# A minibinder against a CheW-like domain

A leucine side chain stands out from a strand in the middle of this binding site, on a CheW-like domain-containing protein from Saccharospirillaceae. The binder modelled against it is a 72-residue minibinder. All structures and changes in binding described here come from computation, not measurement.

Target sequence: MAELTPVQLLRDMARRCHAQAAELPEGTDMEAAWHGIGFRLGEQSLVVAMSEVSEILQAPATTRLPNVQPWVLGVANVRGRLIPLVDLSRFFGFSEARHPRSGQPVLVMEQGEQTEGLLVDALDGVQHFDDADFNPATPDVDERLKPFIRGQYQRDQRHWALISLTALYADRRFQEVALS

Starting binder: SELTPKELLEVFKASGGSFDEFIVRIYEVFVKKNPRKSLSALVRQINENFEFDPDDPDIRGQIKLKKYRLSQ

That leucine is target L82, which forms a nonpolar surface with V75, P84, L65 and P66. Binder helices 2 and 3 lie across this surface, and the loop after helix 3 reaches target R79 and G80. Each design is made from, and compared with, the best one so far, called the working design.

## The binder's loops and the rim of the site

The first design carries S18H, and the binder is now predicted to bind the target more readily. Neither side chain makes a lasting target contact from this loop position just before helix 2. Nearby, binder F19 gains target V75, binder I23 moves from target T63 to L65, and binder V31 reaches target A178, while binder D20 loses its hydrogen bond to target T63. The benefit may be indirect, but the contacts do not settle its cause. H18 is kept.

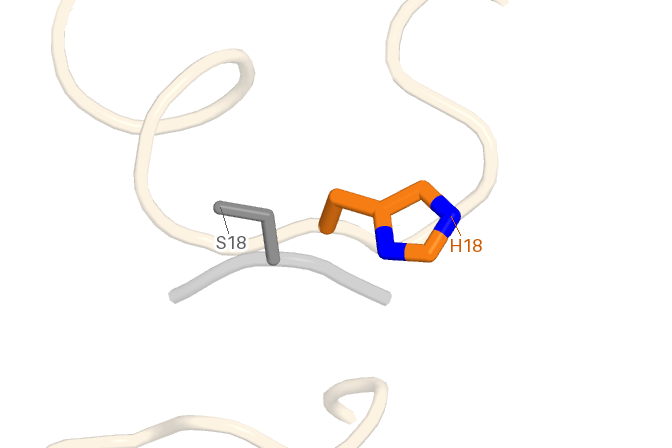
S18H, with the old side chain in gray and the new in orange; target residues, blue in other close-ups, are too distant to appear. Only one of the repeated predictions is pictured each time, with dashes for its possible hydrogen bonds; some don't hold up in repeat predictions, and the text doesn't count them.

The short version for V31M, S40N, F52W and P57S together: likely worse binding. On helix 3, N40 trades a hydrogen bond to target Q114 for bonds to E116 and the T115 backbone. In the loop, W52 still rests on target G80 and L82, and S57 loses the proline's faint contacts. On helix 2, M31 only grazes target A178. Extra hydrogen bonds do not rescue the set, and no single edit can be blamed. All are dropped.

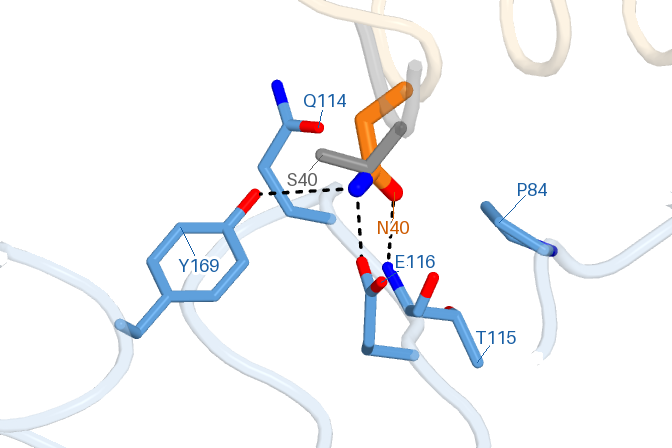
S40N beside target P84, Q114, T115, E116 and Y169.

Variant R60K, modelled against the target: essentially no change in affinity. Both side chains are positive, and neither holds a target contact from this loop position. The working design retains R60.

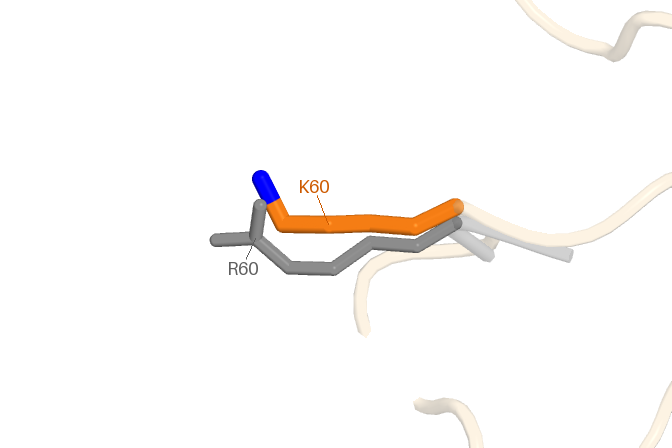
R60K, with no target residue near enough to draw.

With F52R, the binder is expected to bind the target far less avidly. The loop's phenylalanine lies against target G80 and L82, whereas arginine touches N77 and G80 and leaves L82. Helix 2 contacts also shift, with binder F19 losing target T63 and V75. A charged side chain is probably a poor substitute for nonpolar cover over the leucine. F52 stays.

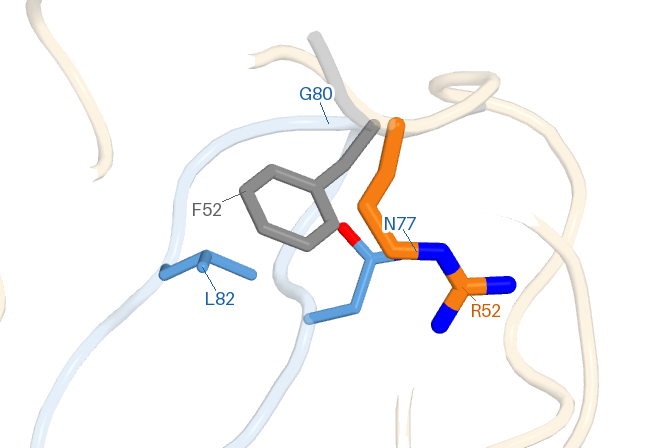
F52R among target N77, G80 and L82.

## Around target T63, P66 and N77

Given I46L, D58H, I59L and L65P, the binder is now predicted to bind more readily. On helix 3, L46 meets target L82, as the isoleucine does. In the following loop, L59 extends the contact with target N77 to A61 and T62. Binder H58 loses a glancing touch on target A61, and binder position 65 has no stable contact before or after. Either new leucine could improve the fit, though this comparison cannot divide the credit. All four edits enter the working design.

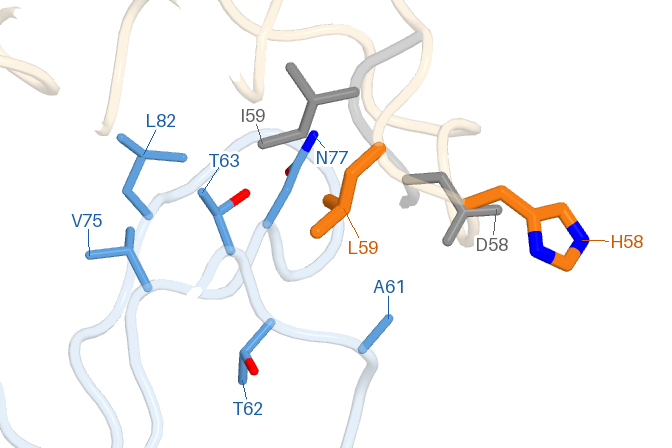
I59L and D58H near target A61, T62, T63, V75, N77 and L82.

In short, Y27W, R36E, F52E and D53T give worse predicted binding. W27 on helix 2 adds target V177, A178 and a hydrogen bond to the P66 backbone, and E36 removes a positive charge near target R172. Against these apparent gains, E52 leaves target L82, and T53 loses a backbone hydrogen bond to target N77. The charge at binder position 52 is a plausible cause, given F52R, but is not isolated here. The set is discarded.

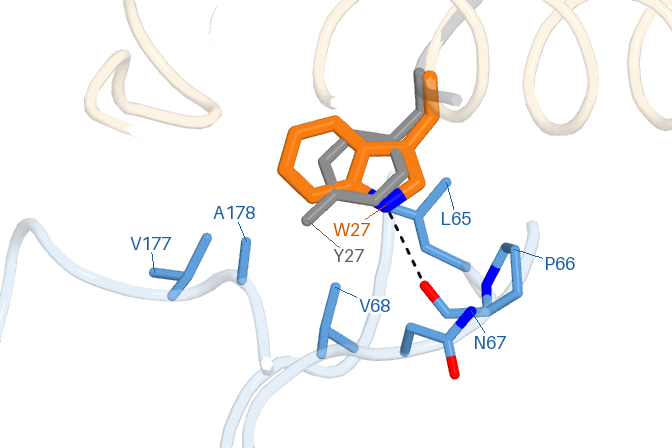
Y27W beside target L65, P66, N67, V68, V177 and A178.

The variant with F19R, S38D, D56N and L59H shows a computed loss in affinity. R19 on helix 2 keeps target N77 but gives up L82. In the loops, D38 loses the serine's hydrogen bond to target Q175, N56 loses a marginal contact, and H59 no longer sits against target A61, T62 and N77. Replacing nonpolar side chains with polar ones may cost useful packing, although the edits cannot be separated. None is kept.

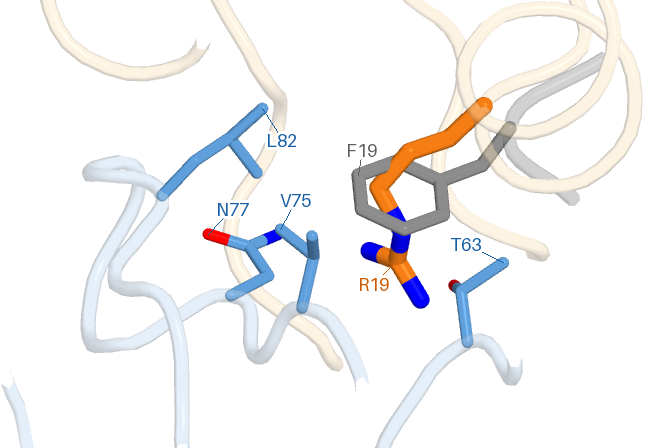
F19R with target T63, V75, N77 and L82.

With D20K, the binder is expected to bind much as before. Lysine at this helix 2 position still touches target T63, but lacks the hydrogen bond that aspartate makes in the working design. That bond seems to add little, perhaps because water can satisfy the same groups. D20 remains.

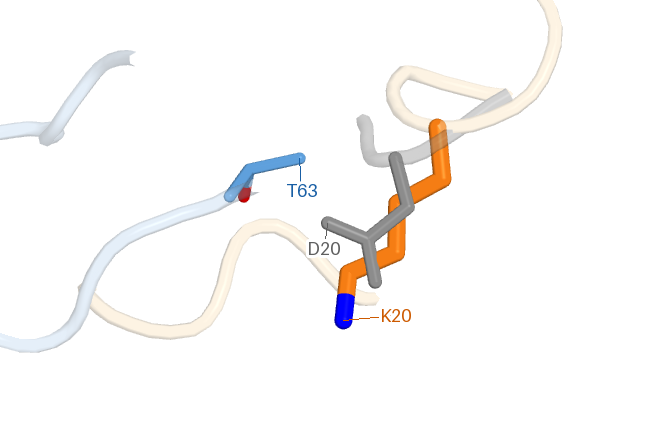
D20K next to target T63.

Carrying Y27E, L39V, N47E and F52V, the binder is predicted to bind far less readily. E27 keeps target P66 but loses L65 and V68. On helix 3, V39 exchanges target V75 and P84 for V177, while E47 preserves the hydrogen bond to the target L82 backbone. V52 still reaches that leucine, but binder L46 does not, and binder S40 loses its hydrogen bonds. Thinner nonpolar packing in several places may explain the large drop. The working design is unchanged.

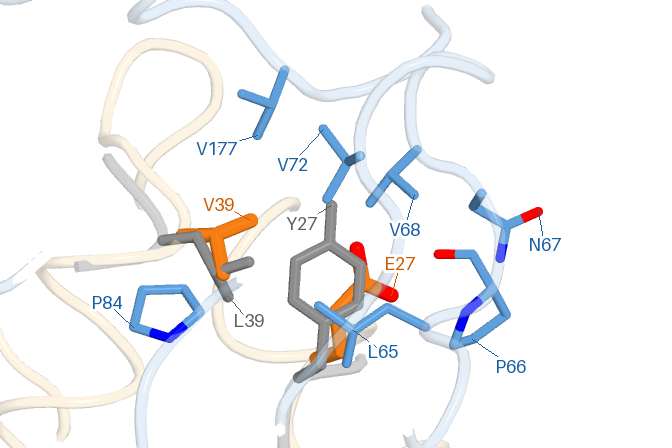
L39V and Y27E among target L65, P66, N67, V68, V72, P84 and V177.

The prediction for L59Q, in brief: likely no change. Glutamine gives up target A61, stays against T62 and N77, and adds A76. It also forms hydrogen bonds to target T63 and the backbone of V75 and N77. These may just repay the cost of taking an amide out of water. L59 is retained.

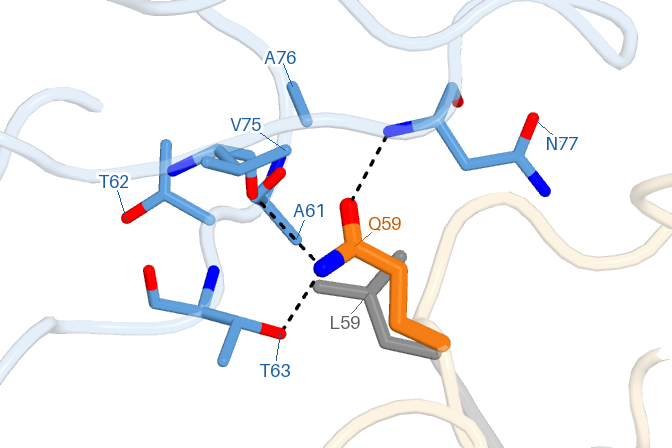
L59Q with target A61, T62, T63, V75, A76 and N77.

## The nonpolar surface from target L65 to L82

Variant L46V, modelled against the target: a loss in affinity. Valine still touches target L82 from helix 3, so the contacts alone do not explain the result. It is shorter than leucine and branches nearer the backbone, which could loosen the fit or suit the helix less well. L46 stays.

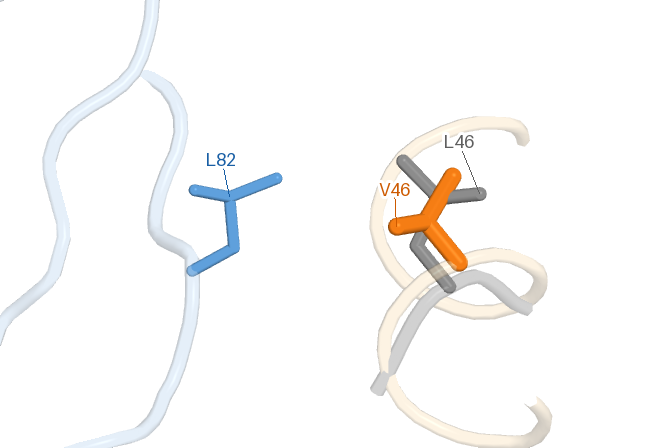
L46V against target L82.

With Y27L, the model suggests the binder may well bind just as before. Leucine keeps target L65 but lets go of P66 and V68. Elsewhere, binder L39 gains target V177 and binder L59 gains target L82. An aromatic ring appears dispensable at this helix 2 position, but with no gain the working design keeps Y27.

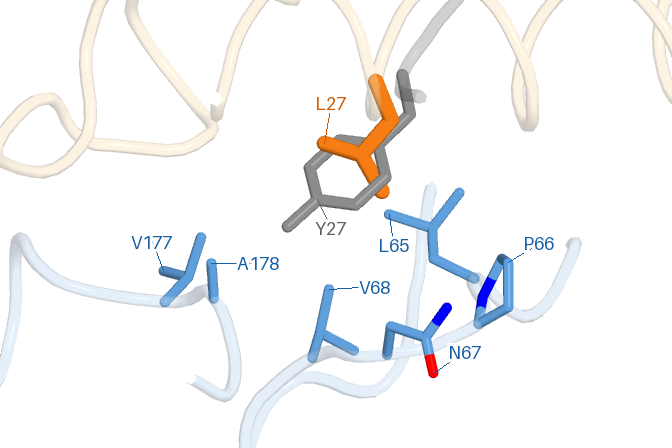
Y27L near target L65, P66, N67, V68, V177 and A178.

The next design carries F52I and is predicted to bind about as readily as the working design. Isoleucine preserves the contacts with target G80 and L82. Set beside F52R, this suggests that nonpolar contact matters more here than the ring itself. The edit is not carried forward.

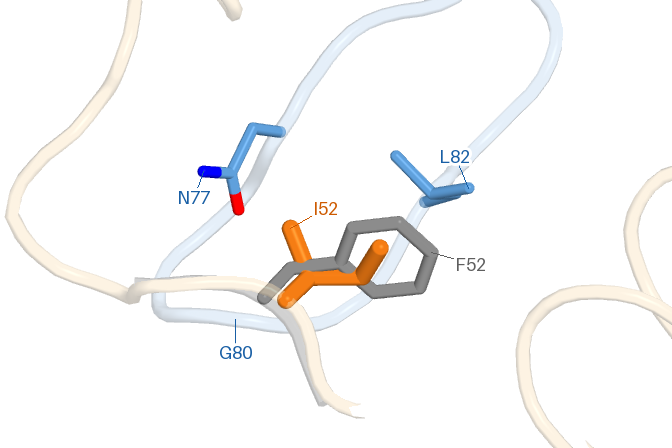
F52I beside target N77, G80 and L82.

The short version for L39A: no real change in predicted binding. Leucine near the start of helix 3 nestles against target L65, V75 and P84, whereas alanine only brushes L65 and V177. Neighbouring binder S38 switches to a backbone-to-backbone hydrogen bond with target Q175. The contacts do not explain why so much packing can go at so little cost. L39 remains.

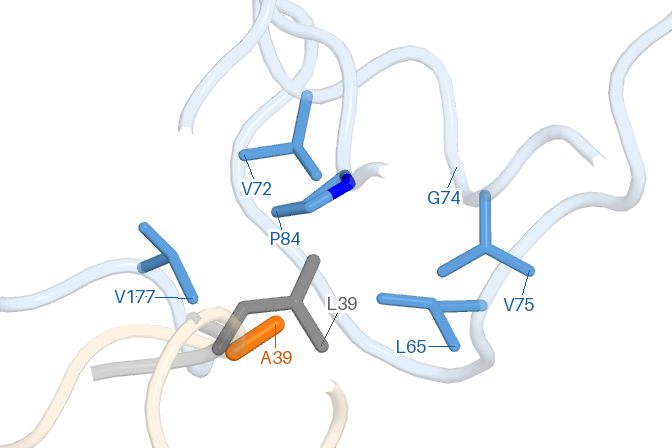
L39A among target L65, V72, G74, V75, P84 and V177.

The variant combining D20T, R36F, V43A and D56L gives a predicted loss in affinity. A43 on helix 3 keeps target L82 and P84 but falls short of V75. T20 loses the hydrogen bond to target T63, F36 replaces a charge near target R172 with a contact on E176, and L56 finds no lasting partner. Binder F52 also slips off target G80. A gap left by the smaller alanine is one possible cause, untested on its own. The set is dropped.

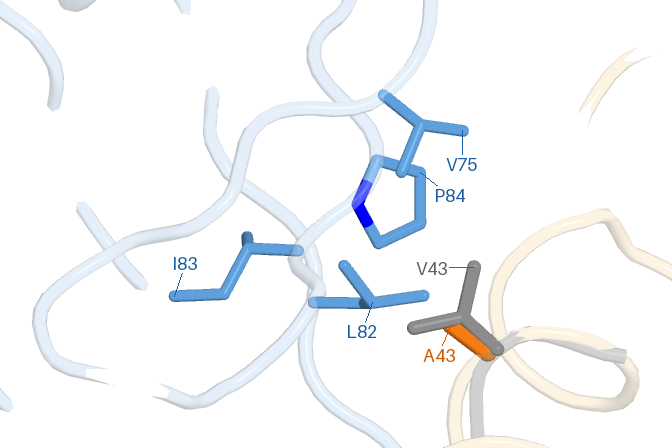
V43A facing target V75, L82, I83 and P84.

With Y27W alone, the binder is expected to bind about as avidly as before. Tryptophan gives up target L65, keeps V68, reaches V177 and A178, and hydrogen bonds to the P66 backbone. The trade looks even, which suggests that the earlier loss in the set containing Y27W involves its companion edits. Y27 is retained.

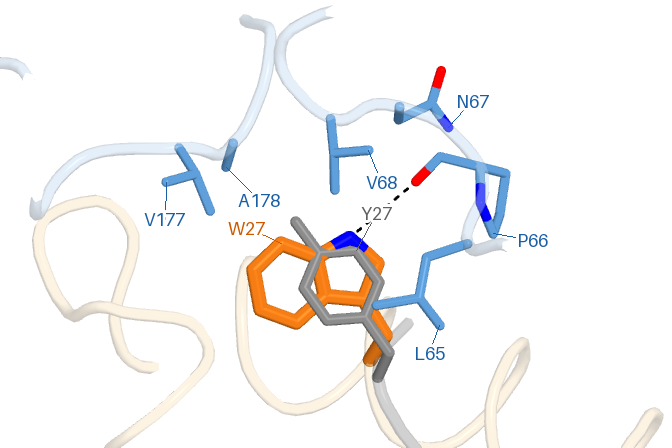
Y27W with target L65, P66, N67, V68, V177 and A178.

Given L46I, which restores the starting residue, the binder is predicted to bind less readily. Both isomers touch target L82, though binder Y27 loses target L65 after the edit. Isoleucine, like valine, branches at the beta carbon, so shape or helix preference probably matters more than size. The reversal indicates that I46L contributes to the gain of the set that introduces it. L46 stays.

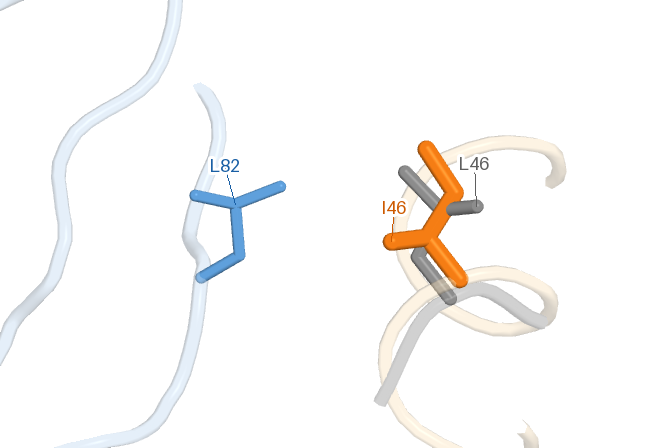
L46I against target L82.

## The interface as a whole

The best design overall carries S18H, I46L, D58H, I59L and L65P. It is predicted to bind far better than the starting binder, and its interface is modelled with confidence.

Final binder: SELTPKELLEVFKASGGHFDEFIVRIYEVFVKKNPRKSLSALVRQLNENFEFDPDDPHLRGQIKPKKYRLSQ

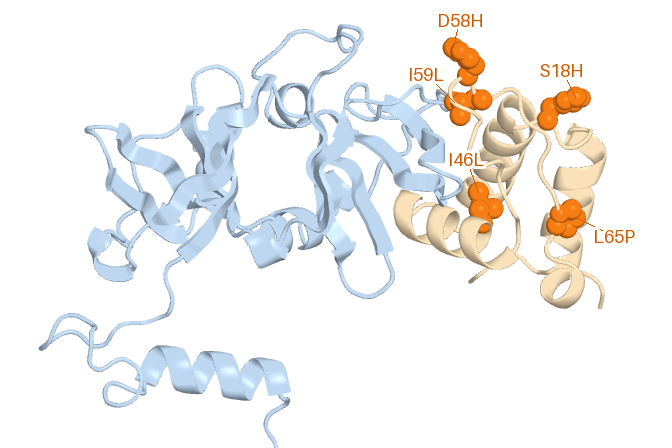
The final complex, with the target in pale blue, the binder in pale orange and side chains that differ from the start as orange spheres.

The predictions favor nonpolar cover around target L82. The clearest preferences are at binder position 46, where leucine outperforms isoleucine and valine, and position 52, where phenylalanine or isoleucine serves and arginine is very costly. Binder F19 and V43 complete this cover and are sensible to keep, although both are changed only alongside other edits. Binder N47 adds a hydrogen bond to the leucine's backbone. Histidine is favored over serine at binder position 18, without any lasting contact of its own.

Other binder positions are more forgiving, taken one at a time. Position 27 accepts tyrosine, leucine or tryptophan, position 39 leucine or alanine, position 59 leucine or a hydrogen-bonding glutamine, and position 20 aspartate or lysine. Added hydrogen bonds do not by themselves bring a predicted gain. The predictions argue against charged replacements for the nonpolar residues around target L82, beta-branched side chains at binder position 46, and stripping nonpolar contact from several positions at once.